Designing a minibinder against a stress-response A/B barrel protein

The target is a stress-response A/B barrel domain-containing protein from Actinomycetes.

Target sequence: MIVNLLRFRFRDDVTEAGRDAVLAAMRRTAGVESAAFGTVGRDLGDPAEGYTHAYCVGVADIAALERYLHDPVHLAGDDVILPSLARLSAVRFTDDADPETGAKMGELVRAKLEKYPDWERQLKAIPA

Starting binder: SMTERFDLLLEIAEEVFDEALERGSEDAYDFAIFLLERMAERYGDDPELKEKAERFIREFRRRWEKSR

Predicted complex (target, then binder):
Amino acid sequence: MIVNLLRFRFRDDVTEAGRDAVLAAMRRTAGVESAAFGTVGRDLGDPAEGYTHAYCVGVADIAALERYLHDPVHLAGDDVILPSLARLSAVRFTDDADPETGAKMGELVRAKLEKYPDWERQLKAIPA
Amino acid sequence: SMTERFDLLLEIAEEVFDEALERGSEDAYDFAIFLLERMAERYGDDPELKEKAERFIREFRRRWEKSR
């Protein structure tokens, strides 16, 4: 299992309708075929940390991660999501015993960044 | 594909716009237009996709004004 855990906050200029649309896009992304589980909701942590929401998805293995990263639903969702965020923190972890899992994931992420330069630009514009 | 990604994003913009018409929500209308403007910029290297986004902007504006 490889898990991607995001904590985020919306930009102040995003309206209620915009927040609802972003959360709906996140629910669609969390429900793609390659996701073993996923959810999005309110962050219950300390508000002083500057996050209001969290997204979590788990994929079974590296093959599922590749399908997840390139899923058109995920890519289209990110076009709605990424411009709307004021802060984004990402943590990834795994229970896979293969010592190469981290390196294989790194290769997939690099390949995604090379294939989708606009995705990288949008992601890098969001403060942690 | 790029066209498939565009069409999925367009579906999201249409869903938000339908909500705008149903509820009379100017905030939902503004967000649907914002999405289409972002699409026209992002897909600007493909003239057909850029023009498609711009056509939807004009159509959403026309329908919104009629609904007011």

All structures and outcomes described here are computed, and none is measured in an experiment.

Q: What happens when the starting binder changes Arg5 to Asn, Glu11 to Ile and Ala28 to Leu?

A: The design ranks worse. Neither it nor the starting binder has a reliable placement on the target, so contacts cannot explain why.

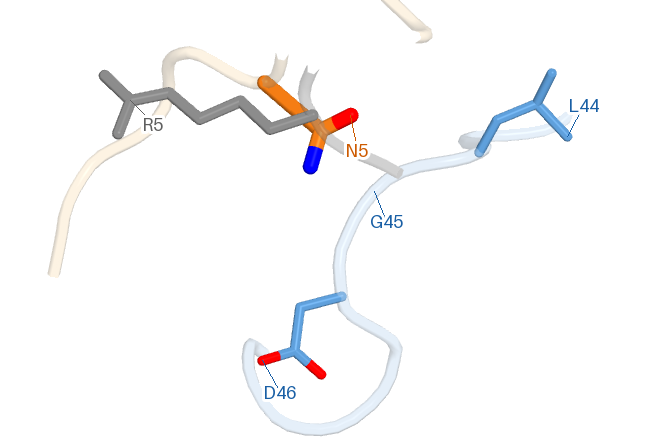
Arg5 to Asn with target Leu44, Gly45 and Asp46, the old binder overlaid on the new pose (old side chain gray, new orange, target blue). These views use one predicted model apiece and draw its polar contacts as dashes; the text follows the consensus of the predictions, so the two can differ.

Q: What about Leu9 to Ile, Asp27 to Arg and Arg38 to Lys?

A: These swaps are expected to hurt. Two are conservative and one reverses a charge in the second helix, but the binding position stays uncertain.

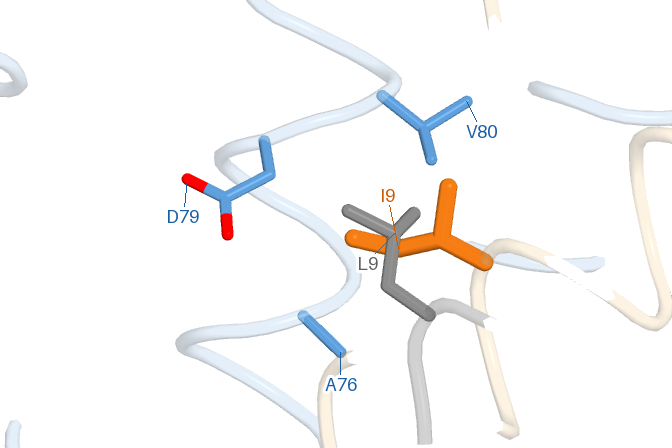
Leu9 to Ile with target Ala76, Asp79 and Val80.

Q: How do Glu4 to Asp, Leu8 to Phe and Leu35 to Phe fare?

A: They rank worse than the start. A shorter acid and two new aromatic rings yield no dependable interface.

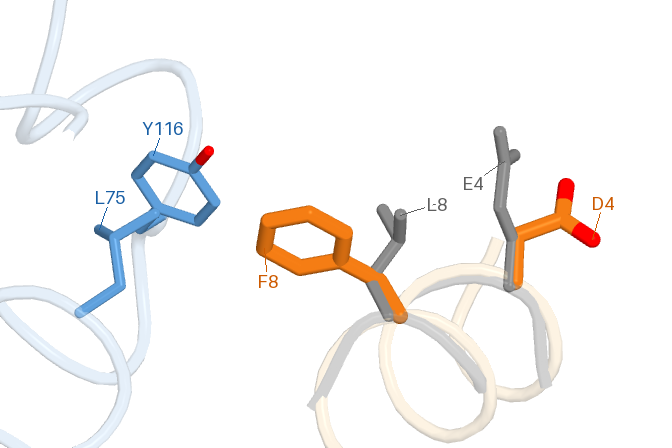
Leu8 to Phe and Glu4 to Asp, overlaid on the new pose, with target Leu75 and Tyr116.

Q: What comes of Glu11 to Trp, Phe31 to Tyr and Arg38 to Val?

A: Weaker binding is predicted. Two charges give way to hydrophobic groups and a ring gains a hydroxyl, with the placement still unresolved.

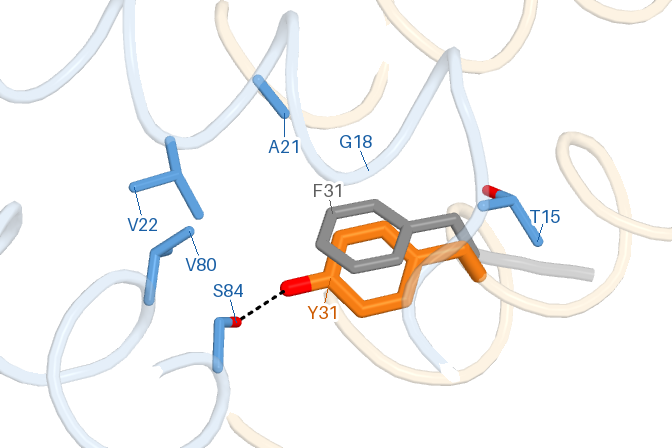
Phe31 to Tyr with target Gly18, Ala21 and Val80.

Q: And Arg23 to Glu with Arg42 to Lys?

A: The ranking is essentially unchanged. One charge is reversed and one preserved, no trustworthy pose emerges, and neither swap is kept.

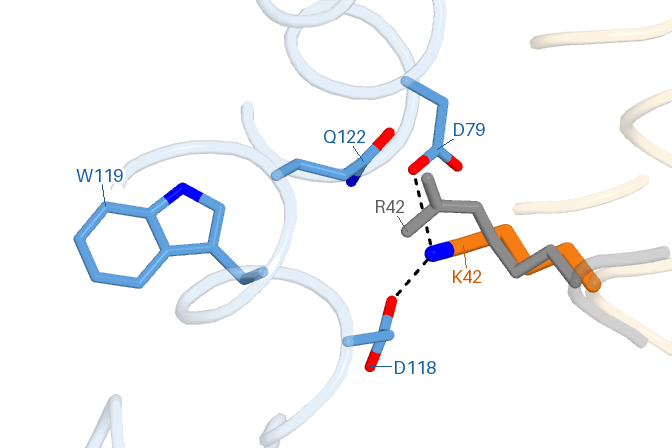
Arg42 to Lys with target Asp79, Asp118 and Gln122.

Q: What do Leu9 to Glu and Asp27 to Val do?

A: The pair is expected to hurt. The first helix gains an acid and the second loses one, but there are no reliable contacts to interpret.

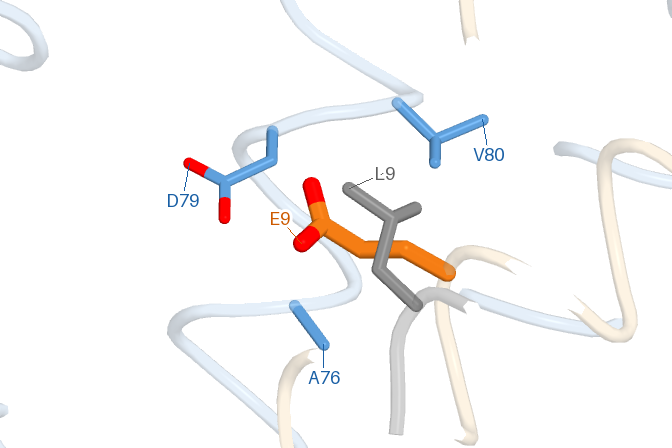
Leu9 to Glu with target Ala76, Asp79 and Val80.

Q: How about Glu4 to Tyr, Arg5 to Phe and Val16 to Gly?

A: This design ranks worse, again without a settled pose. Glycine tends to loosen helices, though its effect cannot be separated from that of the new rings.

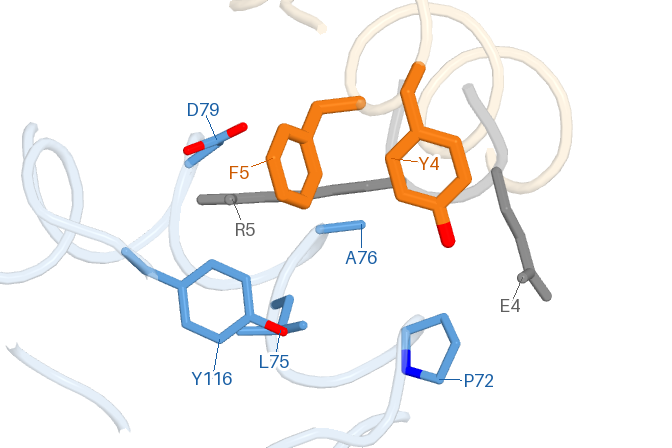
Arg5 to Phe and Glu4 to Tyr with target Pro72, Leu75 and Asp79.

Q: What follows from Ala28 to Gly and Tyr43 to Leu?

A: The binder is predicted to bind more weakly. Both side chains shrink, and where it sits remains unclear.

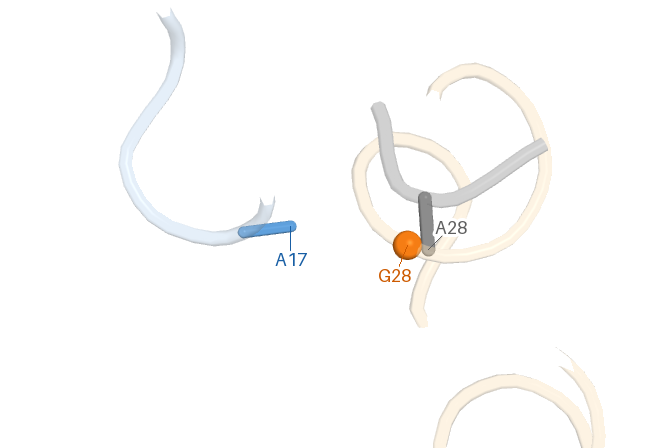
Ala28 to Gly with target Ala17.

Q: What if those positions instead change Ala28 to Glu and Tyr43 to Thr?

A: This also ranks worse, with no credible interface to explain it. The starting binder is still the running best.

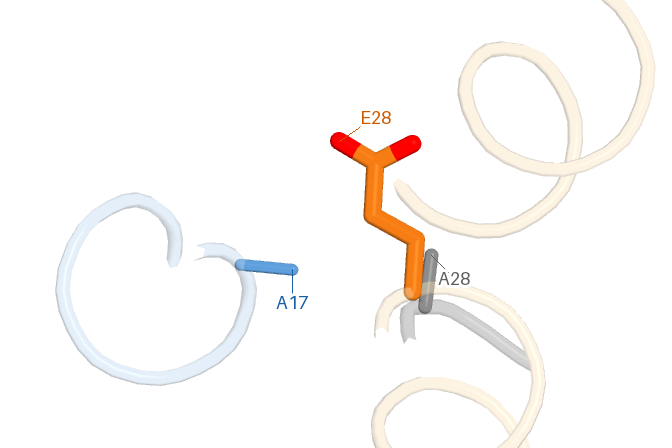
Ala28 to Glu with target Ala17.

Q: What happens with Phe34 to Lys and Arg38 to Asn?

A: The design ranks far better and becomes the running best. A well-defined pose appears, yet neither new residue holds a steady contact with the target. The benefit may be indirect: perhaps one of the bulky original side chains obstructed this pose.

The binder's first helix now lies against target Pro72, Val73, Leu75 and Ala76, while its second helix sets Phe31 against target Gly18, Ala21 and Val80.

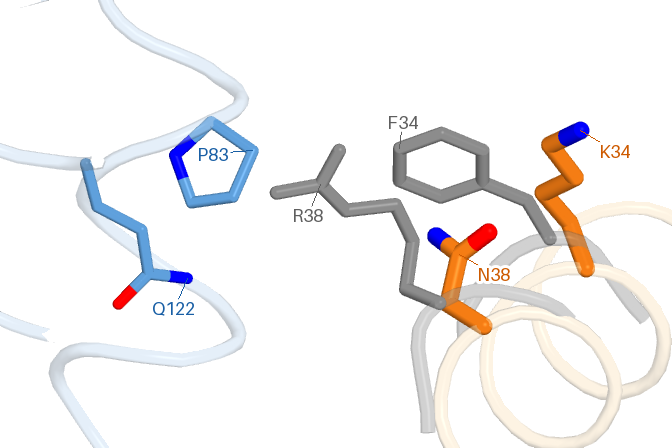
Arg38 to Asn and Phe34 to Lys with target Pro83 and Gln122.

Q: Building on that, what do Leu8 to Trp and Asp27 to Asn do?

A: They are predicted to destabilize the complex greatly. Binder Leu8 rests against target Pro72, Val73 and Ala76, and binder Asp27 against target Thr15, but after the swaps the pose is no longer reliable. Tryptophan may be too large for that spot, although the lost charge at 27 could also matter.

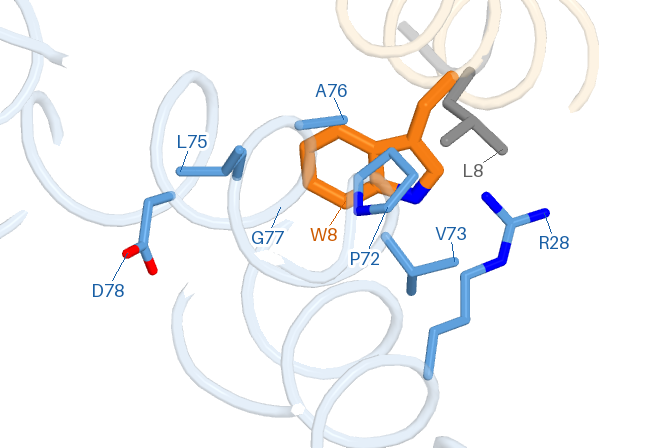
Leu8 to Trp, overlaid on the earlier pose, with target Pro72, Val73 and Ala76.

Q: How do Arg5 to Lys and Leu9 to Lys fare?

A: Much weaker binding is predicted, and the defined pose disappears. In the running best, Arg5 lies along target Leu75 and Ala76 and forms salt bridges with target Asp79 and Asp118. Binder Leu9 touches target Ala76 and Asp79. Lysine keeps the charge at 5 but lacks arginine's broad hydrogen-bonding head, and at 9 it replaces a hydrophobic group with a charged one. Either could be responsible.

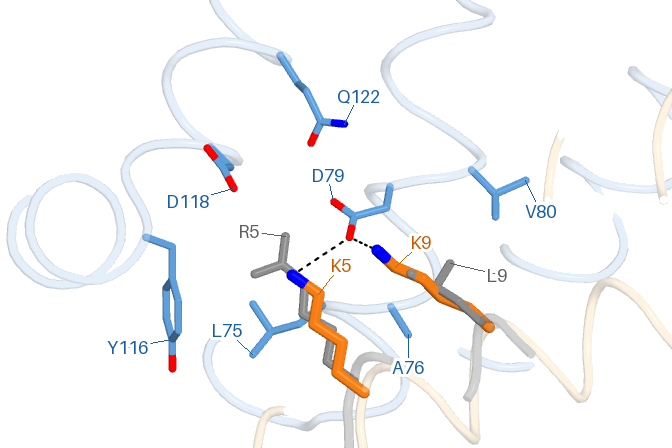
Arg5 to Lys and Leu9 to Lys with target Ala76, Asp79 and Asp118.

Q: What about Leu9 to Tyr and Glu15 to Tyr?

A: These are expected to hurt. Binder Tyr9 keeps target Asp79 and reaches Val80 but leaves Ala76. Binder Tyr15 gives up glutamate's salt bridge to target Arg28 and gains no lasting contact. Binder Leu8 also loses target Ala76, and binder Phe31 loses target Val80, suggesting a disturbed fit across both helices.

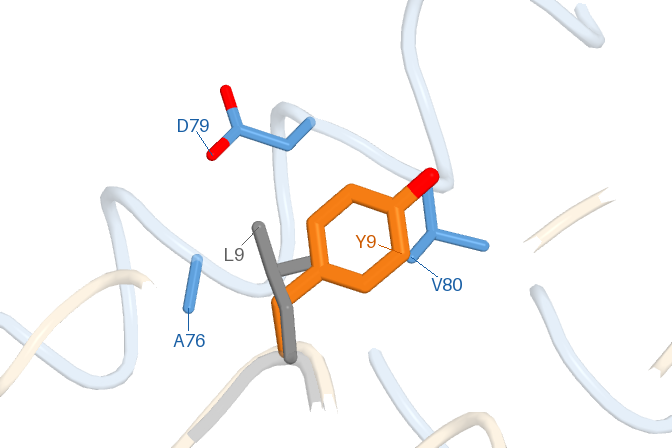
Leu9 to Tyr with target Ala76, Asp79 and Val80.

Q: What comes of Arg5 to Ser, Ala28 to Val and Arg42 to Gln?

A: The design ranks far worse and has no dependable pose. Binder Arg5 and Arg42 both pair with target Asp79 and Asp118, and Arg42 also hydrogen-bonds to target Gln122. Removing both positive charges from this acidic patch is a plausible cause. Binder Ala28 only grazes target Ala17, but a cost from the bulkier valine cannot be excluded.

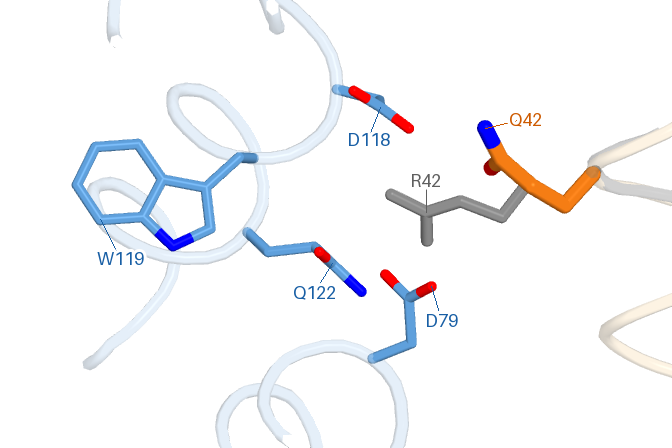
Arg42 to Gln, overlaid on the earlier pose, with target Asp79, Asp118 and Gln122.

Q: What do Phe31 to Trp and Arg42 to Lys do?

A: The binder is predicted to bind much more tightly, and this becomes the running best. Trp31 meets the same target residues as phenylalanine: Gly18, Ala21 and Val80. Its larger ring may better fill the room left by the small glycine and alanine. Binder Lys42 keeps both salt bridges but loses the hydrogen bond to target Gln122, and binder Ile12 loses target Val80.

Arg42 to Lys appeared earlier in a design that changed little, but that binder lacked a reliable pose, so the credit here cannot be assigned to tryptophan alone.

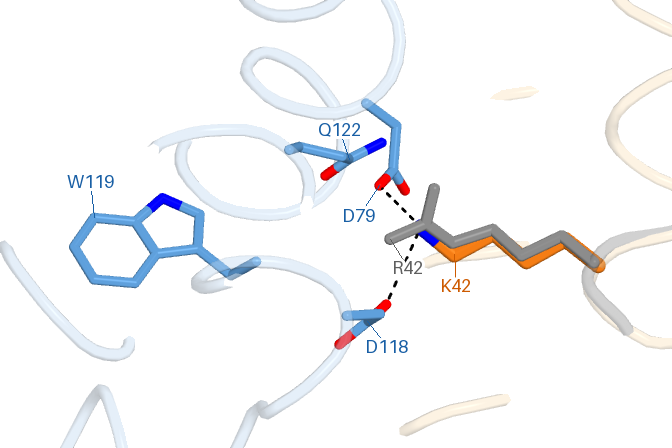
Arg42 to Lys with target Asp79, Asp118 and Gln122.

Q: How about Leu8 to Thr, Val16 to Ser and Lys66 to Ala?

A: This design ranks better and takes over as the running best. The smaller Thr8 keeps target Val73 and Ala76 while releasing Pro72. Binder Ser16, like valine, only brushes target Ala21, and binder position 66 has no steady contact either way. Target Arg28 gains packing from binder Ile12 and a salt bridge from binder Glu15. Smaller side chains may let the first helix settle closer to that arginine.

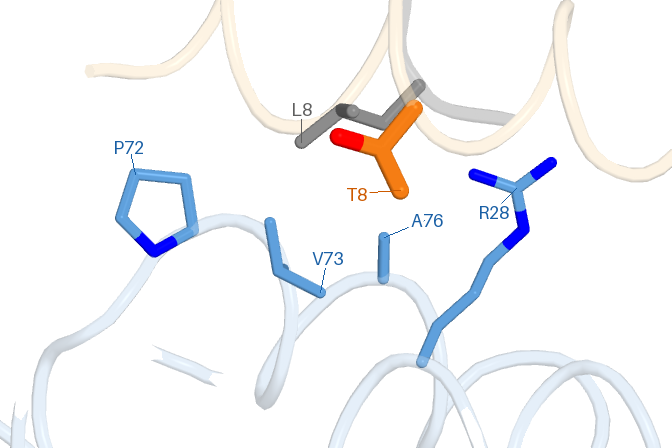
Leu8 to Thr with target Arg28, Pro72, Val73 and Ala76.

Q: What happens with Glu4 to Leu and Leu9 to Val?

A: A large loss of stability is predicted for the complex. Binder position 4 still touches target Pro72. The shorter Val9 keeps target Ala76 but no longer reaches Asp79, while binder Ile12 regains target Val80. Valine's shorter reach and poorer helix preference may contribute, as may the lost charge at 4, but these small contact changes do not fully explain so large a drop.

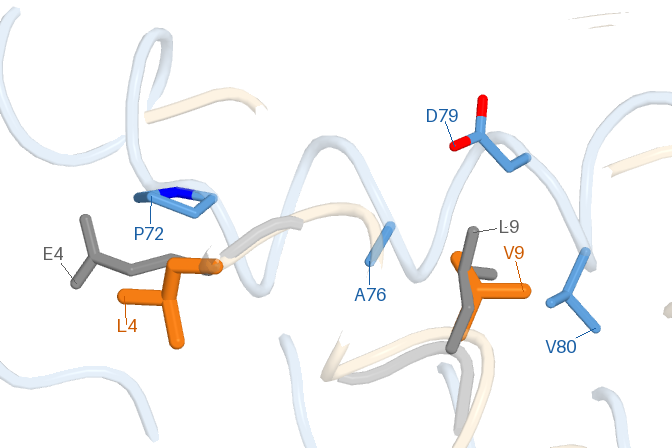
Leu9 to Val and Glu4 to Leu with target Pro72, Ala76 and Asp79.

The best design overall carries Leu8 to Thr, Val16 to Ser, Phe31 to Trp, Phe34 to Lys, Arg38 to Asn, Arg42 to Lys and Lys66 to Ala. It ranks far better than the start and has a confidently predicted interface.

Final binder: SMTERFDTLLEIAEESFDEALERGSEDAYDWAIKLLENMAEKYGDDPELKEKAERFIREFRRRWEASR

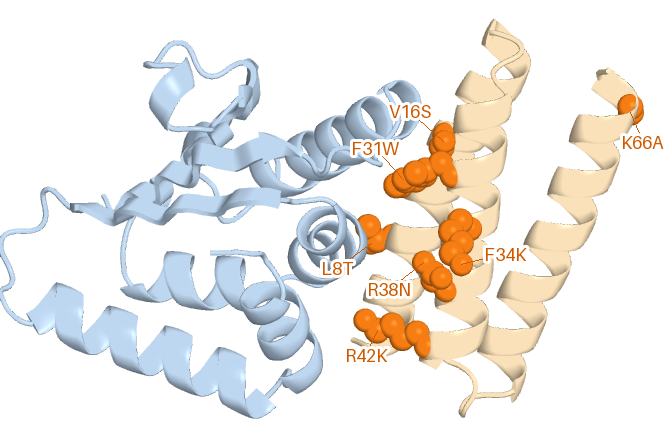
The whole complex, with the target pale blue, the binder pale orange and side chains that differ from the start as orange spheres.

The predictions favor complementary charges around a hydrophobic center. Target Asp79 and Asp118 call for positive partners, arginine at binder position 5 and lysine or arginine at 42. Target Arg28 pairs with binder Glu11 and Glu15 and packs against Ile12. Between these regions, binder Trp31 covers target Gly18, Ala21 and Val80, with binder Leu35 also on Val80. Leucine at binder position 9 and a compact threonine at 8 suit the surface around target Ala76. At the edges, binder Glu4 meets target Pro72 and binder Asp27 meets target Thr15. Lys34 with Asn38 is favored on the binder despite making no steady contact.

The predictions argue against large rings at binder position 8, replacing Arg5 or Leu9, and removing the charges that face the target's aspartates or Arg28. Since every design combines several swaps, these preferences are inferences and not isolated effects.